Side-chain edits in a minibinder against a Rodentolepis nana PDZ domain-containing protein

The starting design was a 64-residue minibinder modelled against a PDZ domain-containing protein from Rodentolepis nana, possibly one domain of it.

Target: MSRGSGNPLGSESTTPTASKQRLHRSASREDRKPSWKGWIRLVKPDPGDSFGIGLSKGLSSRGIYVSAIRPGSVADTSGLLQIYDRILKVNELSTRGRTCREVVAMIRRSSPVLDLFVHRRR

Starting design: MREPIIAFRLPGGYRVTIYDDGWVYVSRRGRRIYRRRYSERRLRRLMRFLHRRYPGLQAPFNEA

A model of the two together, with the target as the first chain:
Amino acid sequence: MSRGSGNPLGSESTTPTASKQRLHRSASREDRKPSWKGWIRLVKPDPGDSFGIGLSKGLSSRGIYVSAIRPGSVADTSGLLQIYDRILKVNELSTRGRTCREVVAMIRRSSPVLDLFVHRRR
Amino acid sequence: MREPIIAFRLPGGYRVTIYDDGWVYVSRRGRRIYRRRYSERRLRRLMRFLHRRYPGLQAPFNEA
């Protein structure tokens, strides 16, 4: 994973800073594309609805990933989540060592606001 | 012990099924016509493509 070094960035704070999205675009290819980590927030307007997030464990059983986004759901209309995002935290709780079913339950309990810390590869 | 990640029921009787060990299967009318194991990068690109192209035809296995 690489972060854009940087400039124009002189702004940072003592709070955790979202990784800056900075790309070195060249004629060379996708092997140089950055990854991204960040918090996203989804808010259900209707408490009876799901967020519309399909989840799966990853290859070699490492981590919990977004396998699907249901069309028309909060997750879809927000535009904030992407297929194959890795879910590192649900609200303030780590997903490390948790099963896919447990992470589903953690998300289902997060009504009406869901915060996800995600890692995204291009 | 592998588990399916997602399936898509595509036009023409095709079905694509993707497993968490990277295997991708395509069948038509119940007959397997293609199988290949994908690297994580190729799997990520395939899944993003299928969701973009056929978003209403997905069959996820765990939803929240």
């Amino acid at each position: 994973m690489s972060r854009g070094s940087g400039n124009p960035l002189g702004s940072e704070s003592t709070t955790p800073t979202a990784s800056k999205q900075r790309l070195h675009r060249s004629a060379s290819r996708e092997d140089r594309k950055p990854s991204w980590k960040g918090w996203i927030r989804l808010v259900k307007p209707d408490p009876g609805d799901s967020f519309g997030i399909g989840l799966s464990k990853g290859l070699s059983s490492r981590g919990i990933y977004v396998s699907a986004i249901r069309p028309g759901s909060v997750a879809d209309t927000s535009g904030l989540l992407q297929i194959y995002d890795r879910i590192l935290k649900v609200n303030e709780l780590s997903t490390r060592g948790r099963t896919c079913r447990e992470v589903v339950a953690m998300i289902r309990r997060s009504s009406p606001v869901l915060d996800l810390f995600v890692h995204r590869r291009r | 012990m592998r588990e399916p990640i997602i399936a898509f029921r595509l036009p023409g009787g095709y079905r694509v099924t993707i497993y968490d060990d990277g295997w991708v299967y395509v069948s038509r009318r119940g007959r397997r016509i293609y199988r290949r194991r994908y690297s994580e990068r190729r799997l990520r690109r395939l899944m993003r493509f299928l969701h973009r192209r056929y978003p209403g035809l997905q069959a996820p296995f765990n939803e929240a």

The binder's tail lay in the manner of a PDZ ligand: N62 and the terminal A64 made backbone hydrogen bonds with target L55, F51 and I53. The binder's helix, from E40 to H51, covered target L59, I83 and Y84. All structures, and every gain, loss or retention of binding, were computed rather than measured.

With E40L and R44F, the binder's predicted hold on the target loosened greatly, and no reliable pose emerged. E40 had hydrogen-bonded to target Y84, and R44 to the backbone of target R122. Neither hydrophobic replacement could supply those bonds.

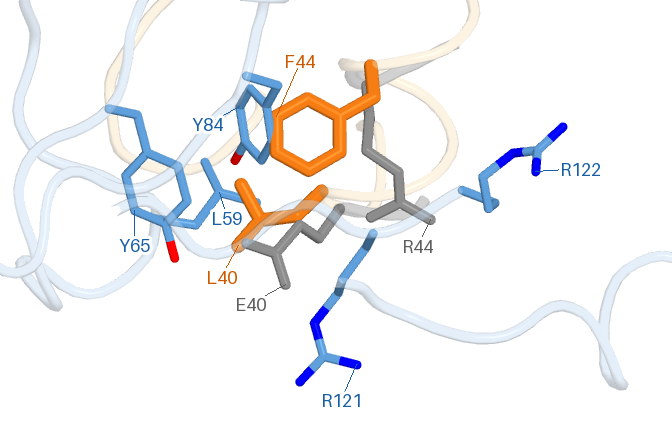
E40L and R44F laid onto the earlier pose near target L59, Y84 and R122, with old side chains gray, new ones orange and target residues blue. Here and below, any dashes link polar atoms that lie close in one sampled model; some don't hold up in repeat predictions, and the text doesn't count them.

Model output for M47F with N62H indicated severely impaired binding, without a dependable pose. M47 had rested against target S67, I83 and Y84, and N62 against target C100. Rigid rings may have fitted poorly at either site.

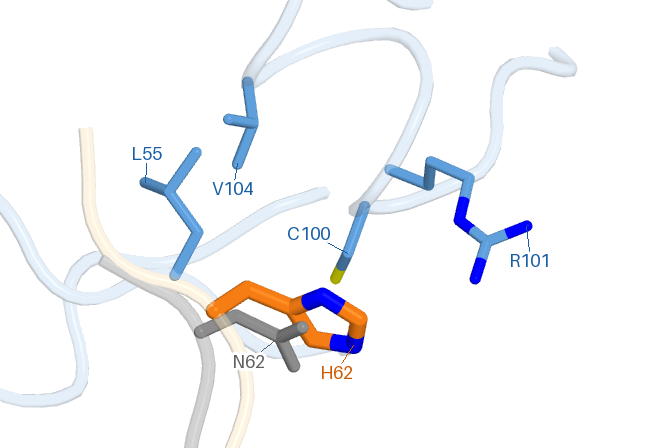
N62H near target L55, C100 and V104.

There was reason to expect that Y38Q with M47Q made binding much weaker. The complex could not be placed with confidence. Y38 had only grazed target L59, so the likelier cause was a polar amide replacing M47 against target I83 and Y84.

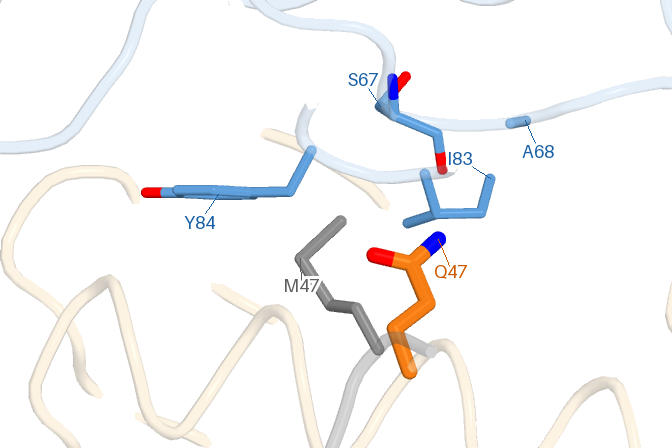
M47Q laid onto the earlier pose near target S67, I83 and Y84.

In this model, S39T and R45V appeared to leave the binder better at binding, and the candidate became the working design. Position 39 still only brushed target L59, position 45 had no persistent contact before or after, and E40 lost its hydrogen bond to target Y84. The contacts did not explain the gain.

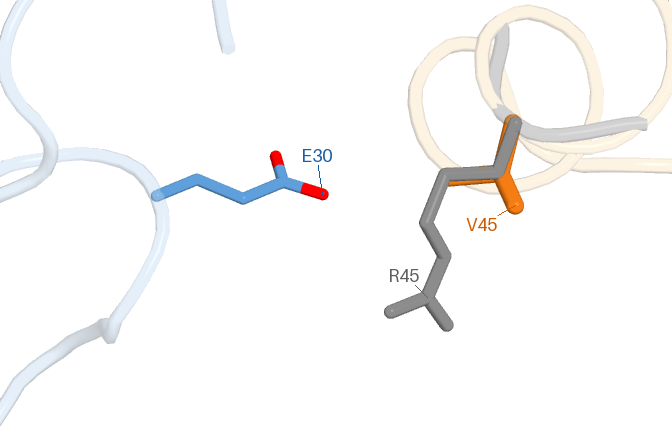
R45V near target E30.

With R48W and P55M in place, the target was predicted to be engaged far worse than by the working design, in no trustworthy pose. P55 had been marginal, near target P71. R48 had hydrogen-bonded to the backbone of target I83 and R121, an arrangement tryptophan was unlikely to reproduce.

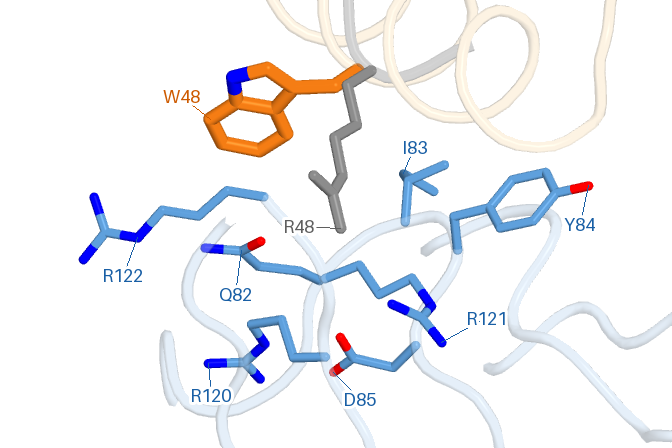
R48W laid onto the earlier pose near target I83 and R121.

For Y19F with E40N, the computed call was much worse, and the pose was uncertain. Y19 had scarcely reached target L59, whereas E40 had lain against target Y84. The shorter, uncharged asparagine was therefore the more plausible cause.

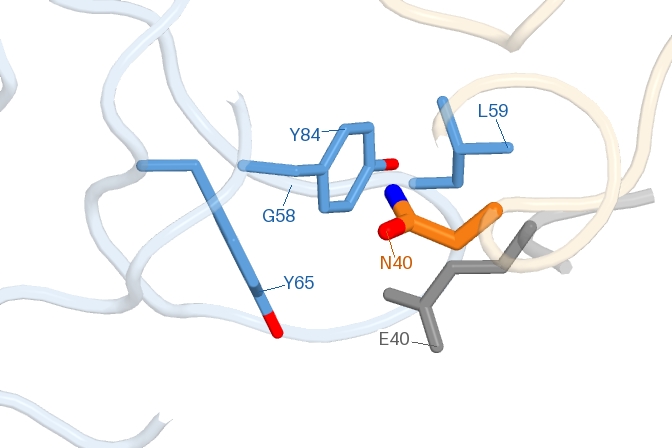
E40N laid onto the earlier pose near target L59 and Y84.

With G22E and R44M, the modelled hold loosened. M44 kept the arginine's contact with target Y84 and R121. E22 pressed on target L59, which glycine had hardly met, and binder I5 lost contact with target S67. A charged side chain beside the leucine may have been unfavorable.

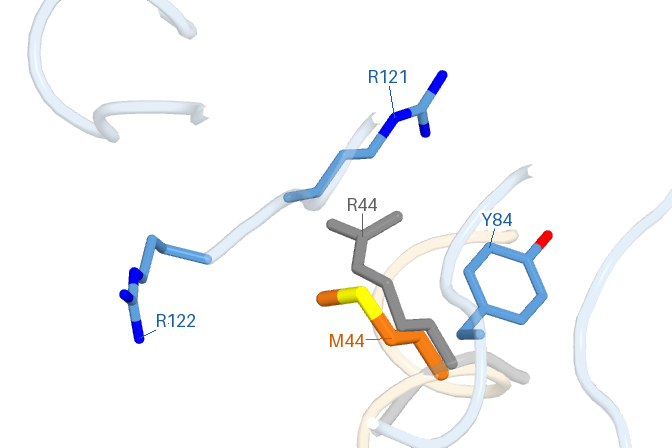
R44M near target Y84, R121 and R122.

Model output for E40G with A64F pointed to greatly impaired binding and gave no credible pose. Glycine removed the side chain that had met target Y84 and could have destabilized the helix. A64 had nestled against target V104 and I107, where phenylalanine may have been too large.

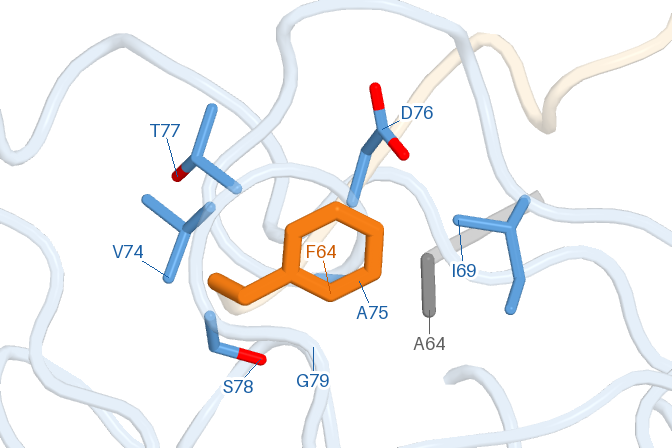
A64F laid onto the earlier pose, with target I69, V74 and A75 among the residues drawn.

R44I with R48E was expected to make binding weaker. I44 retained contact with target Y84 but not R121. E48 exchanged the arginine's backbone hydrogen bonds for a salt bridge with target R122, and binder E40 regained its bond to target Y84. The new polar contacts apparently did not repay the losses.

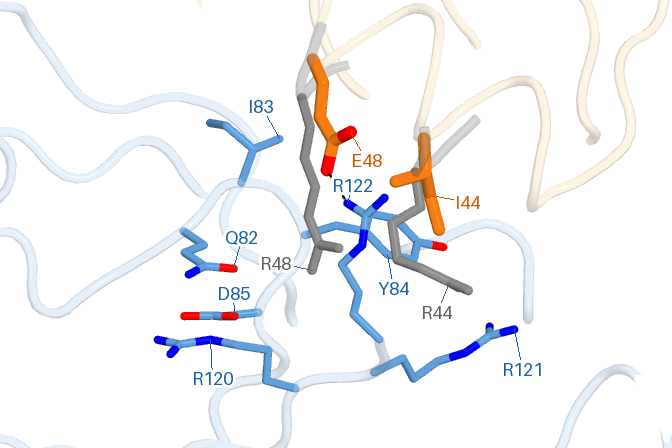
R44I and R48E near target I83, Y84, R121 and R122.

In the model, G22A and R41W left the binder much worse at binding. A22 added contact with target L59. R41 had leaned on target E30, close to the like charge of target K33, whereas W41 merely skimmed K33. Binder H51 gained contacts with target S67 and A68 as I5 lost S67. These changes did not account for so large a drop.

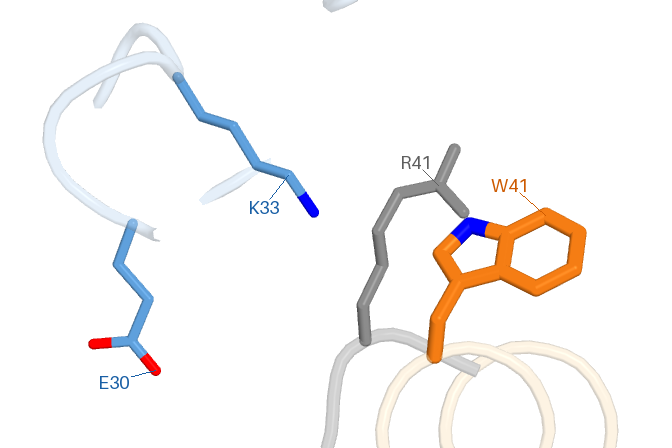
R41W near target E30 and K33.

With E40F and Q58L in place, predicted engagement fell far below that of the working design, and no pose was convincing. Phenylalanine put a bulky ring where E40 had met target Y84. Leucine lacked the amide with which Q58 could hydrogen-bond to the backbone of target I69.

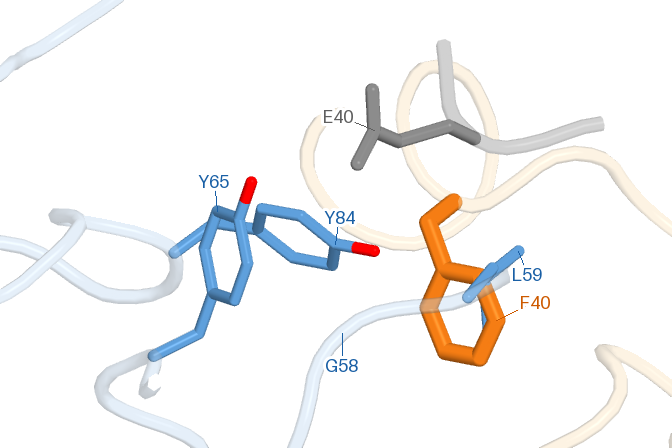
E40F laid onto the earlier pose near target L59 and Y84.

The call on L43Q with R48W was much worse predicted binding. The pose shifted: Q43 hydrogen-bonded to target Y84 but lost the leucine's contact with target L59, and W48 left target I83 and R121 for R70 and P71. Binder E3 reached target G58 to S60, while I5 and E40 lost their packing. The shift suggested that the helix had lost its anchors.

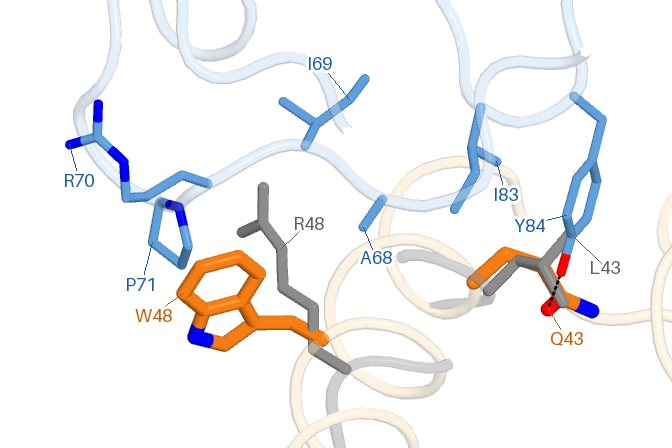
L43Q and R48W near target R70, P71 and Y84, with the old binder laid onto the new pose.

With L43V and E63L, the predicted hold tightened, and both edits were carried into the working design. V43 kept contact with target L59 but released Y84, to which binder E40 again hydrogen-bonded. L63 gave up a hydrogen bond to target S50 and a salt bridge with R70, but lay against target G52 and I53 and kept its backbone bond to R108. Binder N62 gained packing and a further hydrogen bond with target L55. A better-seated tail was a plausible explanation, although neither edit was tested alone.

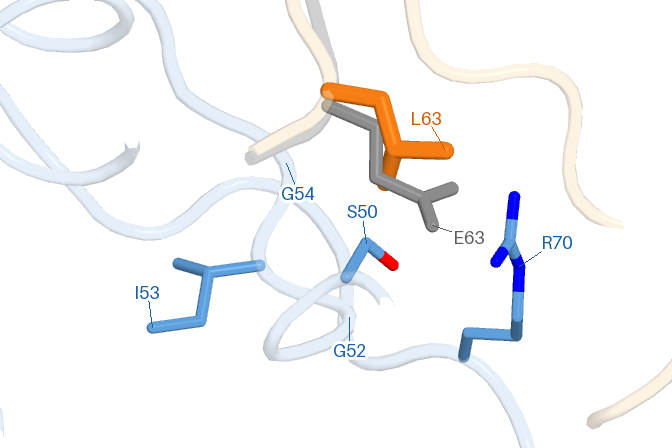
E63L near target S50, G52, I53 and R70.

Model output for H51W with F61E showed sharply impaired binding. W51 kept the histidine's contacts with target I69 and I83, reached A68 and hydrogen-bonded to the I69 backbone. Position 61 made no lasting contact in either form. However, binder Q58 and N62 lost hydrogen bonds to target I69 and L55, and I5 left target S56, suggesting that the tail had been disturbed.

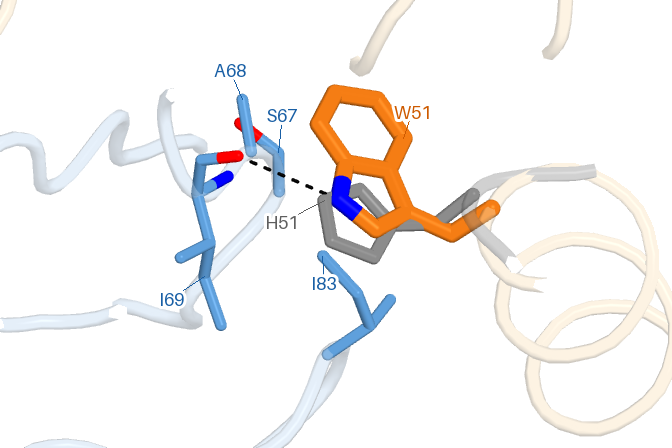
H51W near target A68, I69 and I83.

There was reason to expect that Y19F with R44M made binding neither stronger nor weaker, and the working design was retained. F19 stayed peripheral to target L59. M44 preserved contact with target Y84 and R121 but lost the backbone bond to R122, which binder R41 took up, while E40 formed a salt bridge with target R121. This tolerance implicated E40N and G22E in the earlier losses, though on a different background.

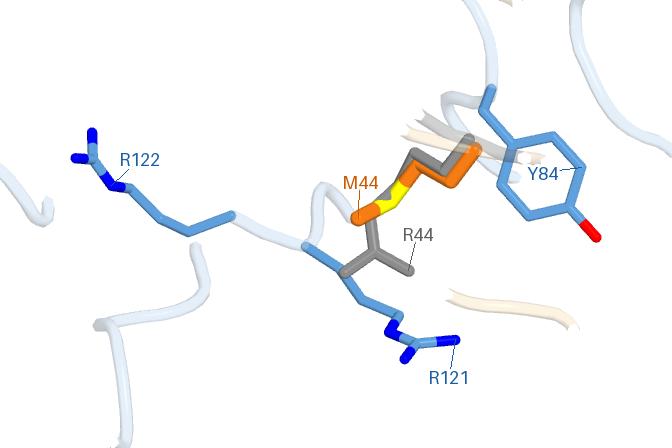
R44M beside target Y84, R121 and R122.

In this model, D20P and R41D appeared to leave the binder far worse at binding. P20 remained at the fringe of target G58 and L59 but no longer approached K57. D41 removed the like-charge pairing with target K33 and made no stable contact, and binder F61 gained a backbone bond with target L55. The contacts left the decline unexplained, although proline may have strained the binder's loop.

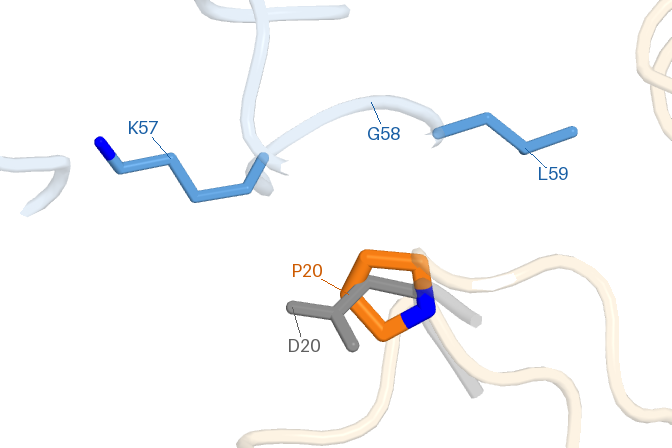
D20P near target K57, G58 and L59.

With G22M and R48E in place, the target was predicted to be engaged far less well than by the working design. M22 and binder I5 gained contact with target L59. E48 lost the arginine's contacts with target Q82, I83 and R121 and only grazed Y84, from which binder E40 also detached. Glutamate could not donate the backbone hydrogen bonds, which probably contributed.

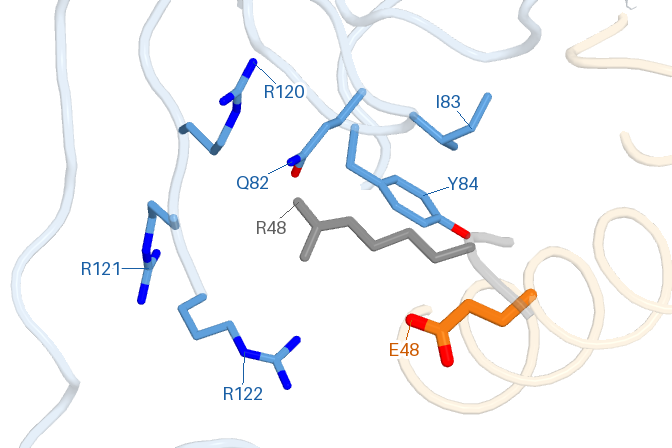
R48E near target Q82, I83, Y84 and R121.

For I5E with E40M, the computed call was much worse, and the binder adopted a different pose. Position 5 left target S56 to hydrogen-bond with Y65 and form a salt bridge with R121. M40 lay against target Y84, R121 and R122, without the glutamate's hydrogen bonds to S60 and Y84. The new contacts apparently could not replace the original arrangement.

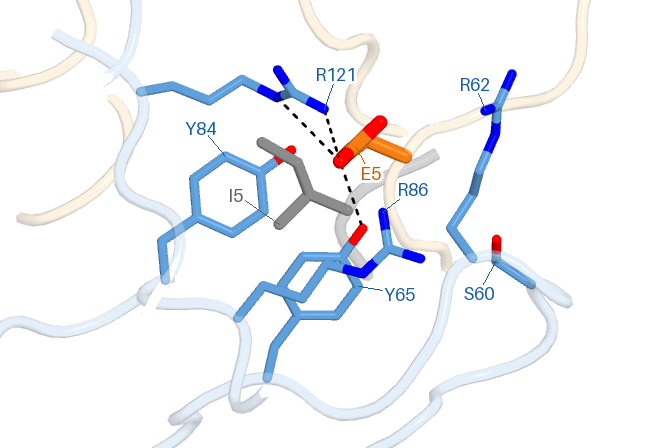
I5E near target Y65, Y84 and R121, with the old binder laid onto the new pose.

The best design overall carried S39T, L43V, R45V and E63L. It was predicted to bind better than the starting design, with a confidently modelled interface.

Final design: MREPIIAFRLPGGYRVTIYDDGWVYVSRRGRRIYRRRYTERRVRVLMRFLHRRYPGLQAPFNLA

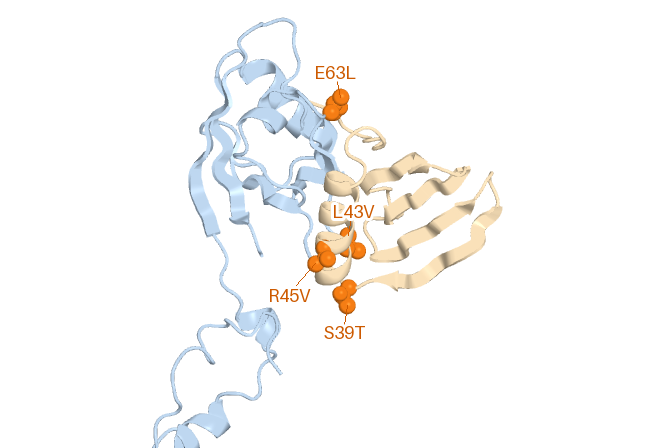
The final complex, with the target pale blue, the binder pale orange and side chains that differ from the start as orange spheres.

Because all edits came in pairs, the preferences at single positions remained inferences. The predictions favored a tail bonded to the backbone of target F51, I53 and L55, with N62, a hydrophobic L63 and a small A64 against target V104 and I107. Binder Q58 at target I69 and I5 at target S56 flanked it. On the helix, they favored E40 beside target Y84, an aliphatic residue at 43 against target L59, a flexible M47 over target I83 and Y84, and R48 bonded to the backbone of target I83 and R121. Position 44 accepted a long arginine or methionine against target Y84 and R121.

The predictions disfavored every candidate that replaced binder G22, E40, R41, M47 or R48, and every one that introduced an aromatic ring on the helix or tail. Added contacts were not enough on their own, particularly where the helix or tail lost its existing hydrogen bonds.